The target was GcvH, the glycine cleavage system H protein of an unclassified Caballeronia, and the binder was a nanobody.

Target sequence: MDFPQELRYTASHEWIRVEPDGIAAIGLTSHAGEALGDIVFVELPNVGADVTAGLACALVESVKAASDIYAPLTGKVTAINETVKNSPDTMMEAPYENWLFKISFDGEQQLAPLLSADDYAHGLE

Starting nanobody: QVQLVESGGGLVQAEGSLRLSCLVSGDLASAQSVGWYRQAPGKQREFVARIQSDGTINYADSVRGRFTISKDNSKKTLYLQMGSLQPEDTAVYYCRLFSGLIYWGQGTQVTVSS

Co-folded model of the target and the binder:
């Protein structure tokens, strides 16, 4: 199982793509998708909401489980993926393309605690 | 700061009924969603019932037809009416509110004896 090397990761199975202008796209790893199974529902934060690193800001539900999604960065939600919200069963068809929401964040120091792909993969074992 | 306090749990015999309440400190009417989830010993927390901001109501298949979710915005209270209870409904029941952030109650125990 390969994890894209250009992304950053959390121990709670979020991935982060840093984009221009202090924006980060957030999604769930393929590992999270395997653990959850078939995803039937997702709740995403409102655009404009403030999120705090380490606190739950979204929810994903499969047939058997409901799991919180934790913000990896402190900032403000700038976008949500309406396609994924409306068709959550498609999220894991391309988990690293199907971002869930985007955060505007200040301070590159917030990126320091995030995991590399290699460190994330090692934490799974 | 939103706080959620569940009440109404307890011990009940199979086929019995209980009504759970969740008092919300905050504006229940403006929430994106409110709902009930449960966690049985040794299992993951699972969805039970939800009301979305547009009034849409969803139930888990395992409770559809037996449980009814409702809310009273003026009393800031979310309810779960549980009927035809079975031993497999035994769990800690959690109230959840999504309003910018996610808030969970501390849970109320429901135990269904055979």
């Amino acid at each position: 199982m390969d994890f894209p090397q250009e992304l950053r990761y959390t121990a709670s199975h979020e991935w982060i793509r840093v984009e221009p202008d202090g924006i980060a796209a957030i999604g769930l790893t393929s590992h999270a998708g395997e653990a959850l199974g078939d995803i039937v529902f997702v709740e995403l934060p409102n655009v404009g909401a403030d999120v705090t690193a380490g606190l739950a800001c979204a929810l994903v539900e499969s047939v058997k489980a409901a799991s919180d999604i934790y913000a990896p960065l402190t900032g403000k939600v700038t976008a949500i993926n309406e396609t994924v919200k409306n068709s959550p069963d498609t999220m894991m068809e391309a988990p690293y393309e199907n971002w869930l929401f985007k955060i505007s964040f200040d301070g590159e120091q917030q990126l320091a605690p995030l995991l590399s792909a290699d460190d994330y993969a090692h934490g799974l074992e | 700061q939103v706080q959620l306090v569940e009440s109404g749990g307890g011990l009940v015999q199979a086929e019995g009924s209980l009504r759970l309440s969740c008092l919300v400190s905050g504006d229940l009417a403006s929430a994106q969603s409110v709902g009930w989830y449960r966690q049985a010993p040794g299992k993951q927390r699972e969805f039970v019932a939800r009301i979305q901001s547009d009034g849409t109501i969803n139930y888990a298949d395992s409770v559809r037809g037996r449980f009814t979710i409702s809310k009273d915005n003026s009393k800031k209270t979310l309810y779960l009416q549980m009927g035809s209870l079975q031993p497999e409904d035994t769990a800690v029941y959690y109230c959840r509110l999504f309003s910018g952030l996610i808030y969970w109650g501390q849970g109320t125990q429901v135990t269904v004896s055979s």

The site was a largely strand-built surface where the target's acidic Glu43, Glu61 and Asp68 lay among nonpolar residues such as Phe41 and Leu59. Numbering ran sequentially along each chain, without an antibody scheme. All structures and binding effects came from computation rather than experiment. Each candidate was built on and compared with the template, the best design up to that point.

The first candidate combined S33T in CDR1 with R50K in CDR2, and predicted binding was much weaker. In the template, Ser33 hydrogen-bonded to target Glu43, while Arg50 lay against target Phe41 and formed a salt bridge with Glu61. Lysine kept the charge but lacked the flat guanidinium group, and threonine added a methyl beside the hydroxyl. Either might have spoiled the fit, but no reliable binding mode emerged to tell.

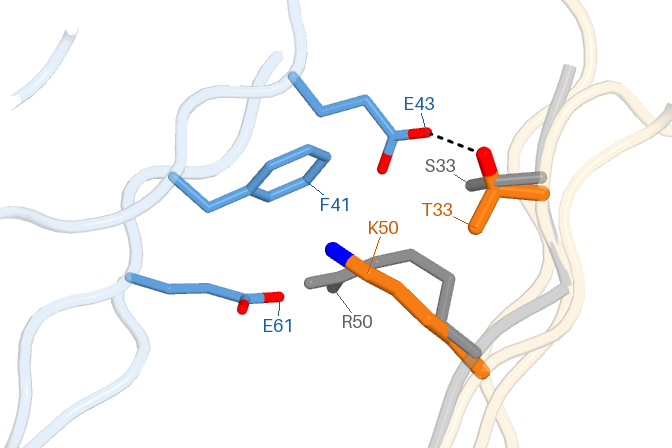
R50K and S33T near Phe41, Glu43 and Glu61, with old side chains gray, new ones orange and target residues blue. The close-ups each come from a single predicted structure, whose polar contacts are dashed; a bond that most other predictions lack is treated as absent in the text.

F98I and L101Y, both in CDR3, were expected to reduce affinity sharply. The nanobody's Phe98 had covered target Glu43, Leu44, Pro45 and Cys57, whereas Leu101 only grazed the target. The new complex was too uncertain to interpret, though branching at 98 or extra bulk at 101 could have strained the loop.

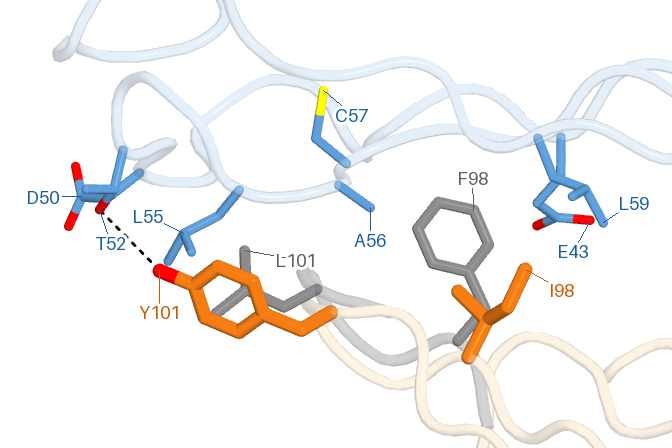
F98I and L101Y with target residues including Glu43, Leu55 and Cys57.

With F98M and G100N, predicted binding was stronger. Met98 still rested on target Glu43 and Pro45 but gave up Leu44 and Cys57, and Asn100 merely brushed target Ala49 and Asp50. The nanobody's Gln32 also stopped packing on target Asn46. These contacts did not explain the gain, although replacing glycine may have steadied the loop. This candidate became the template.

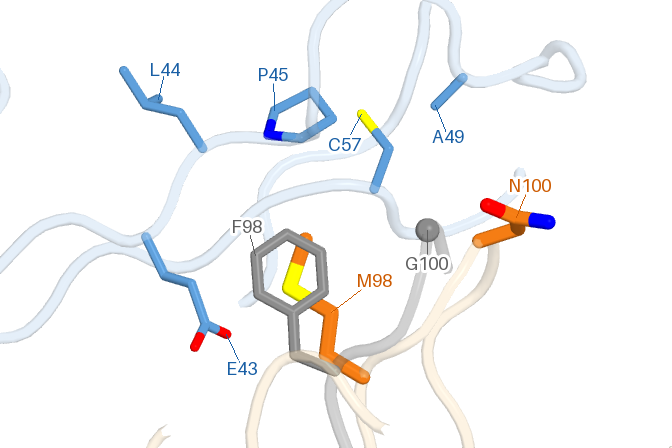
F98M and G100N near target Glu43, Pro45 and Ala49.

R50V, M98D and I102M together gave far weaker predicted binding, with no dependable pose. Valine could not reproduce Arg50's salt bridge to target Glu61, and aspartate put a negative charge where Met98 had met target Glu43. Both were plausible liabilities, and they obscured any effect of replacing Ile102, which had lain along target Ala56, Cys57 and Ala58.

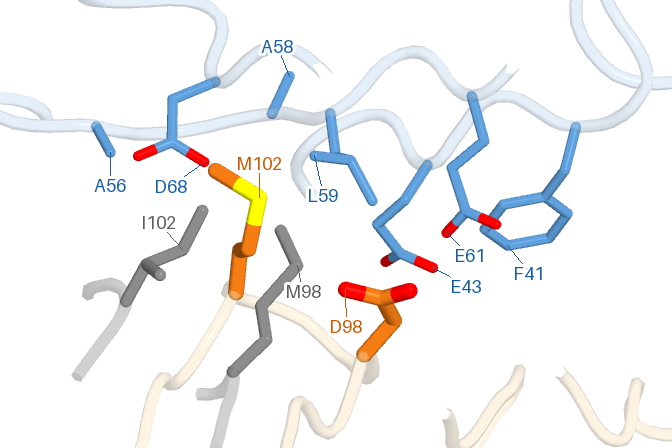
I102M and M98D near target Glu43, Ala56 and Ala58.

A large loss of affinity was predicted for N100W with L101F. The original side chains made only glancing contact, Asn100 with target Ala49 and Asp50, and Leu101 with target Leu55. The candidate could not be placed reliably, perhaps because adjacent aromatic rings distorted CDR3.

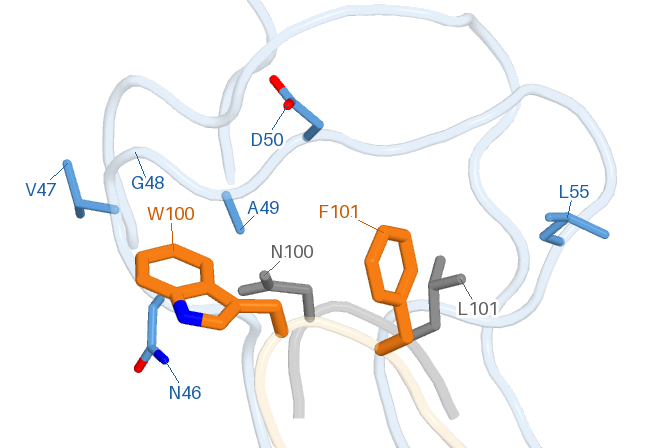
N100W and L101F near target Ala49, Asp50 and Leu55.

The combination of Q32M, R50K and R96S was expected to reduce affinity greatly. In the template, CDR3's Arg96 formed salt bridges with target Glu43 and Asp68 and lay against Leu59, roles that a short, neutral serine could hardly fill. Methionine also lacked the amide with which Gln32 had bonded to target Asn46. Without a trustworthy pose, these losses could not be separated from the change at Arg50.

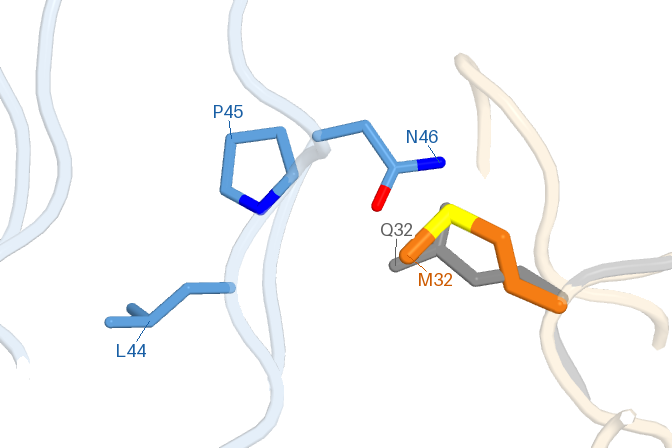
Q32M, overlaid on the template's pose, near target Leu44, Pro45 and Asn46.

For S33P with R50H, predicted binding was much weaker and the orientation unresolved. Proline had no hydroxyl to offer target Glu43. Histidine, shorter than arginine and mostly uncharged, was probably a poor partner for target Glu61.

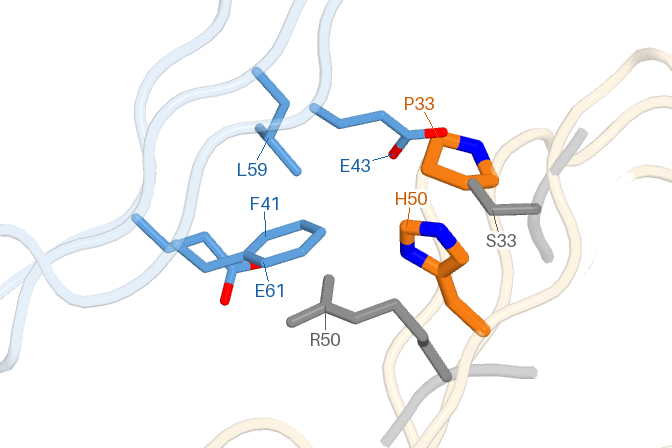
R50H and S33P near target Phe41, Glu43 and Glu61.

Pairing S33F with I102L lowered expected affinity steeply and left no credible complex. Phenylalanine replaced a small hydrogen-bond donor with a bulky ring beside target Glu43. Leucine preserved the nonpolar character of Ile102 but shifted its branch point, with unknown consequences for packing on target Ala56 to Ala58.

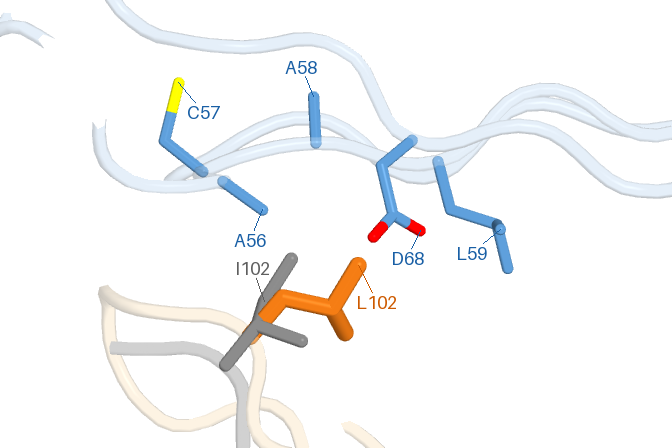
I102L near target Ala56, Cys57 and Ala58.

S33A and I102Q likewise made predicted binding far weaker. Alanine removed the hydroxyl that bonded to target Glu43 without adding bulk, while glutamine brought a polar amide to the nonpolar patch under Ile102. Either change could have accounted for the loss of a defined pose.

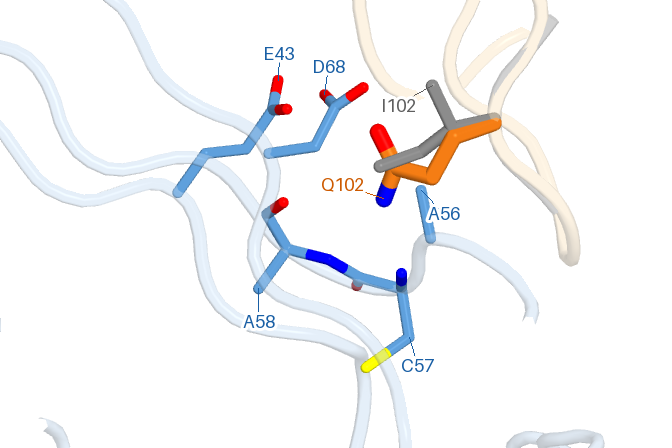
I102Q near target Ala56, Cys57 and Ala58.

R50N with M98K was expected to reduce affinity severely, and the binding mode was uncertain. Lysine might have seemed a good match for target Glu43, but it added positive charge close to the nanobody's Arg96. Meanwhile, asparagine lacked the reach and charge with which Arg50 had engaged target Glu61.

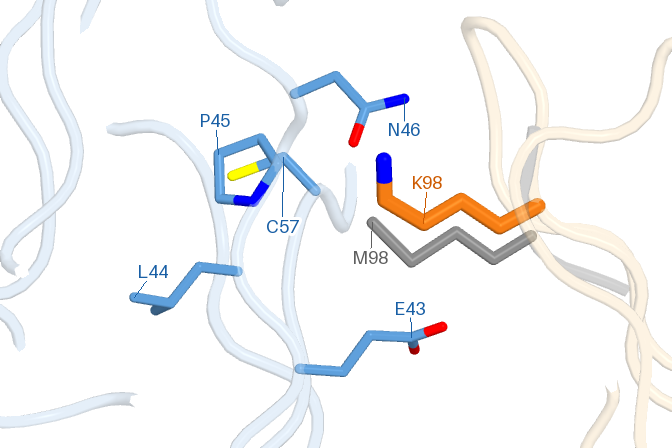
M98K near target Glu43, Pro45 and Cys57.

M98F with I102M left predicted binding essentially unchanged. The restored Phe98 again covered target Leu44 and Cys57. Met102 packed on target Ala56, Ala58 and Leu59, no longer on Cys57, and made a backbone-to-backbone hydrogen bond with Ala56. Methionine could thus be accommodated at 102, but the broader contacts brought no net benefit, and the template stayed.

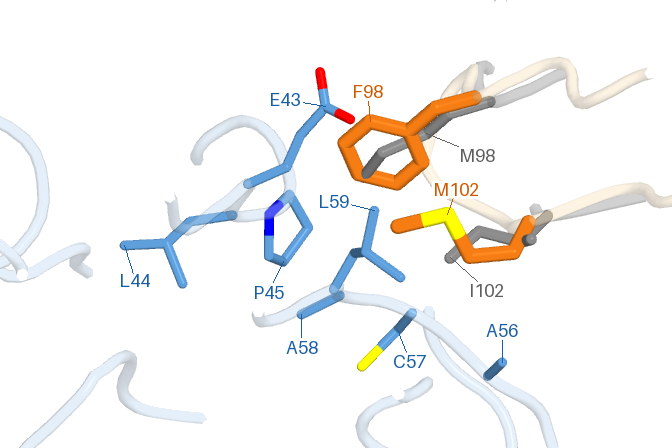
I102M and M98F near target Glu43, Cys57 and Leu59.

The candidate carrying R50F and N100V had much weaker predicted binding and no settled pose. A ring at 50 could in principle have stacked on target Phe41, but it could not form a salt bridge with Glu61. That loss seemed the likelier cause, since the nanobody's Asn100 had scarcely reached the target.

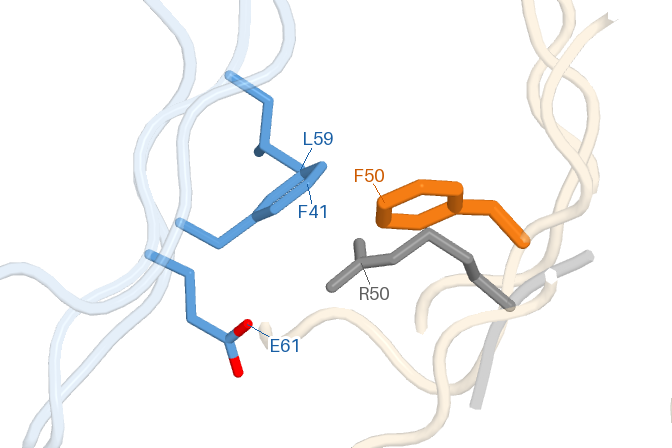
R50F near target Phe41, Leu59 and Glu61.

Q32M, R96Y and L101E were together expected to reduce affinity drastically. The substitutions took away the amide that bonded to target Asn46 and the charge that paired with Glu43 and Asp68, while adding a carboxylate near an acidic surface. Poorer charge complementarity was a reasonable inference, though the geometry remained undetermined.

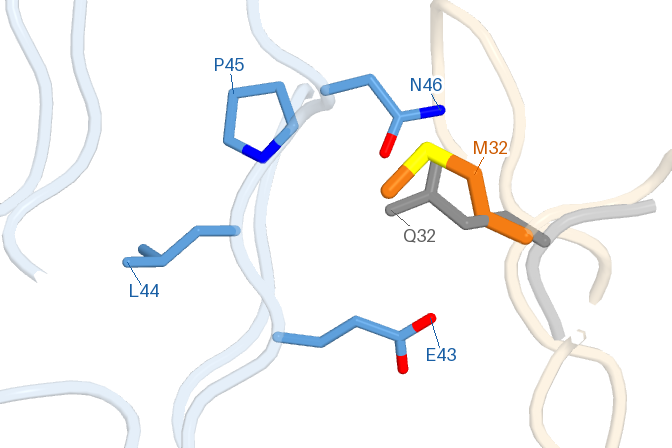
Q32M near target Glu43, Leu44 and Asn46.

Predicted binding for M98S, N100L and L101N was stronger. Ser98 donated a hydrogen bond to target Glu43, where methionine had only packed, and the nanobody's Gln32 now leaned on the same glutamate. Neither Leu100 nor Asn101 kept steady contact with the target. A small hydroxyl plausibly suited the carboxylate, although its contribution was not isolated. All three substitutions entered the template.

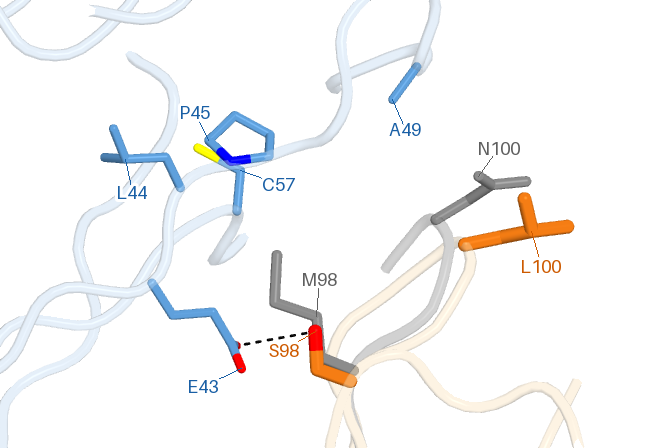
M98S and N100L near target Glu43, Pro45 and Ala49.

Against this template, Q32M with S33P gave far weaker predicted binding. Gln32 had packed on target Glu43 and hydrogen-bonded to the backbone of Leu44, beside Ser33's bond to Glu43. Neither replacement side chain could supply such bonds, which may explain why no convincing pose was found.

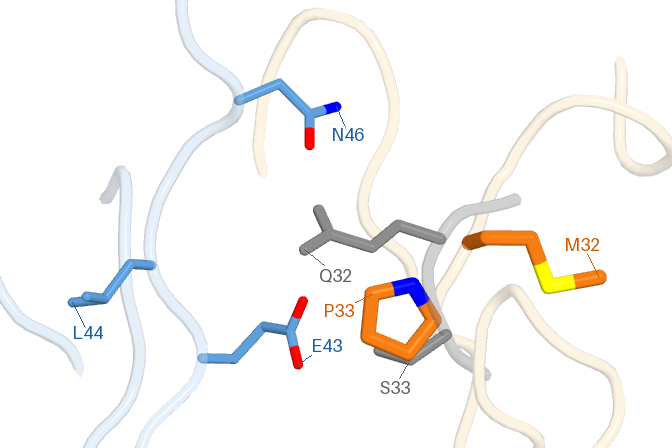
Q32M and S33P near target Glu43, Leu44 and Asn46.

S33K, R96Y and S98D were expected to cut affinity heavily. Each replaced a partner of target Glu43. Lys33 offered a positive charge, but this apparently did not compensate for losing Arg96 and placing an aspartate beside the glutamate. The structure was too doubtful to confirm that reading.

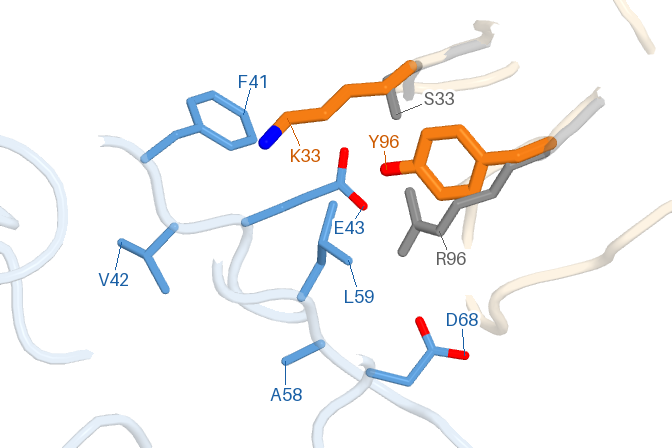
R96Y and S33K, overlaid on the template's pose, near target Glu43, Leu59 and Asp68.

Q52F in CDR2, combined with I102F, made predicted binding much weaker. Here a pose survived: Phe52 packed on target Phe41, which glutamine had only skimmed, and Phe102 lay on target Glu43, Cys57 and Ala58 but left Ala56. However, the nanobody's Arg96 lost its salt bridge to target Asp68, and Gln32 traded its contacts with target Glu43 and Leu44 for a hydrogen bond to Asn46. The aromatic packing seemed to come at the expense of the polar network.

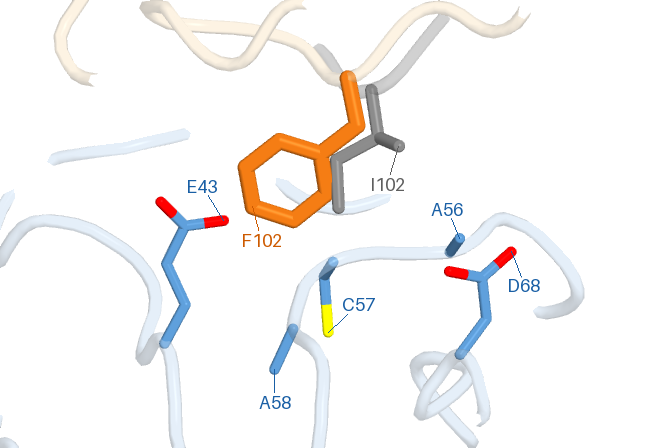
I102F near target Glu43, Cys57 and Ala58.

A steep fall in affinity was predicted for Q52Y with R96S, which yielded no reliable complex. Any packing that tyrosine might have gained on target Phe41 presumably failed to offset the loss of Arg96's salt bridges to target Glu43 and Asp68.

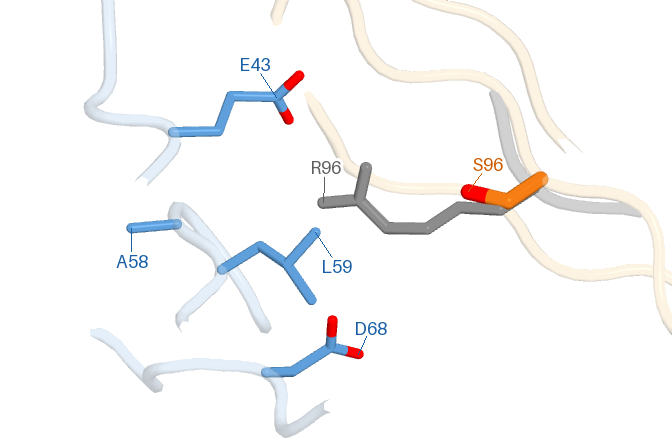
R96S, overlaid on the template's pose, near target Glu43, Leu59 and Asp68.

L100N with N101G was expected to enhance affinity. Neither position held steady contact with the target before or after, so direct contacts offered no explanation. Removing an exposed leucine, or letting glycine ease the CDR3 turn, may have helped. Both substitutions were kept.

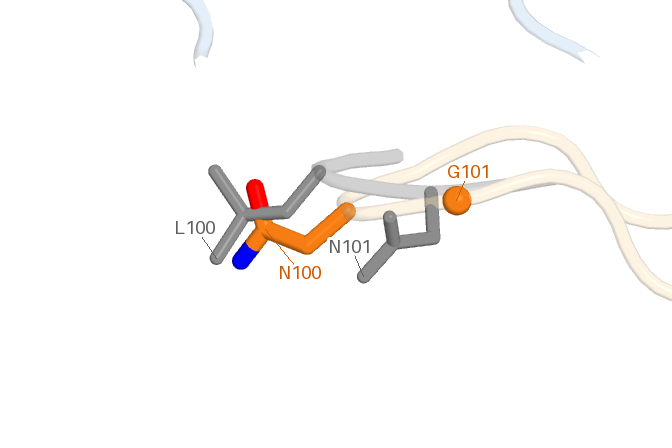
L100N and N101G, with no target residue close enough to be drawn.

That candidate was the best overall. It differed from the start by F98S, G100N and L101G, and its predicted binding was far stronger, with a confidently modelled interface.

Final nanobody: QVQLVESGGGLVQAEGSLRLSCLVSGDLASAQSVGWYRQAPGKQREFVARIQSDGTINYADSVRGRFTISKDNSKKTLYLQMGSLQPEDTAVYYCRLSSNGIYWGQGTQVTVSS

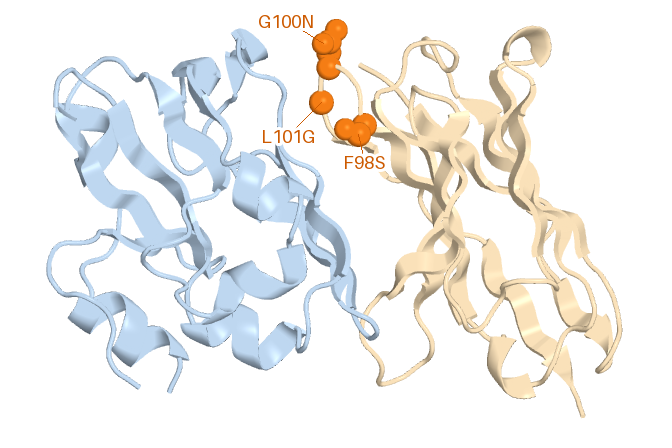
The final complex, with the target pale blue, the nanobody pale orange and side chains that differ from the start as orange spheres.

For this target, the predictions favored a binder that met the acidic residues with arginines and small hydrogen-bond donors. The nanobody's Arg96 paired with target Glu43 and Asp68, and Arg50 paired with target Glu61 while resting on Phe41. Ser33 and Ser98 supplied hydroxyls to target Glu43, and Gln32 bonded to the backbone of target Leu44. Position 102 suited an aliphatic side chain, isoleucine or possibly methionine, along target Ala56 to Ala58. The unaltered framework completed the interface, with Tyr37 and Phe47 on target Glu61, Gln44 on target Ala65, the Arg45 backbone bonded to target Ala66, and Trp104 on target Asp68.

At nanobody positions 100 and 101, off the contact surface, asparagine and glycine were the preferred pair. The predictions argued against replacing Gln32, Ser33 or either arginine, against charge at 98, and against aromatic bulk at 52 or 100 to 102. Because substitutions were always tested in combination, these cautions remained inferences about the individual positions.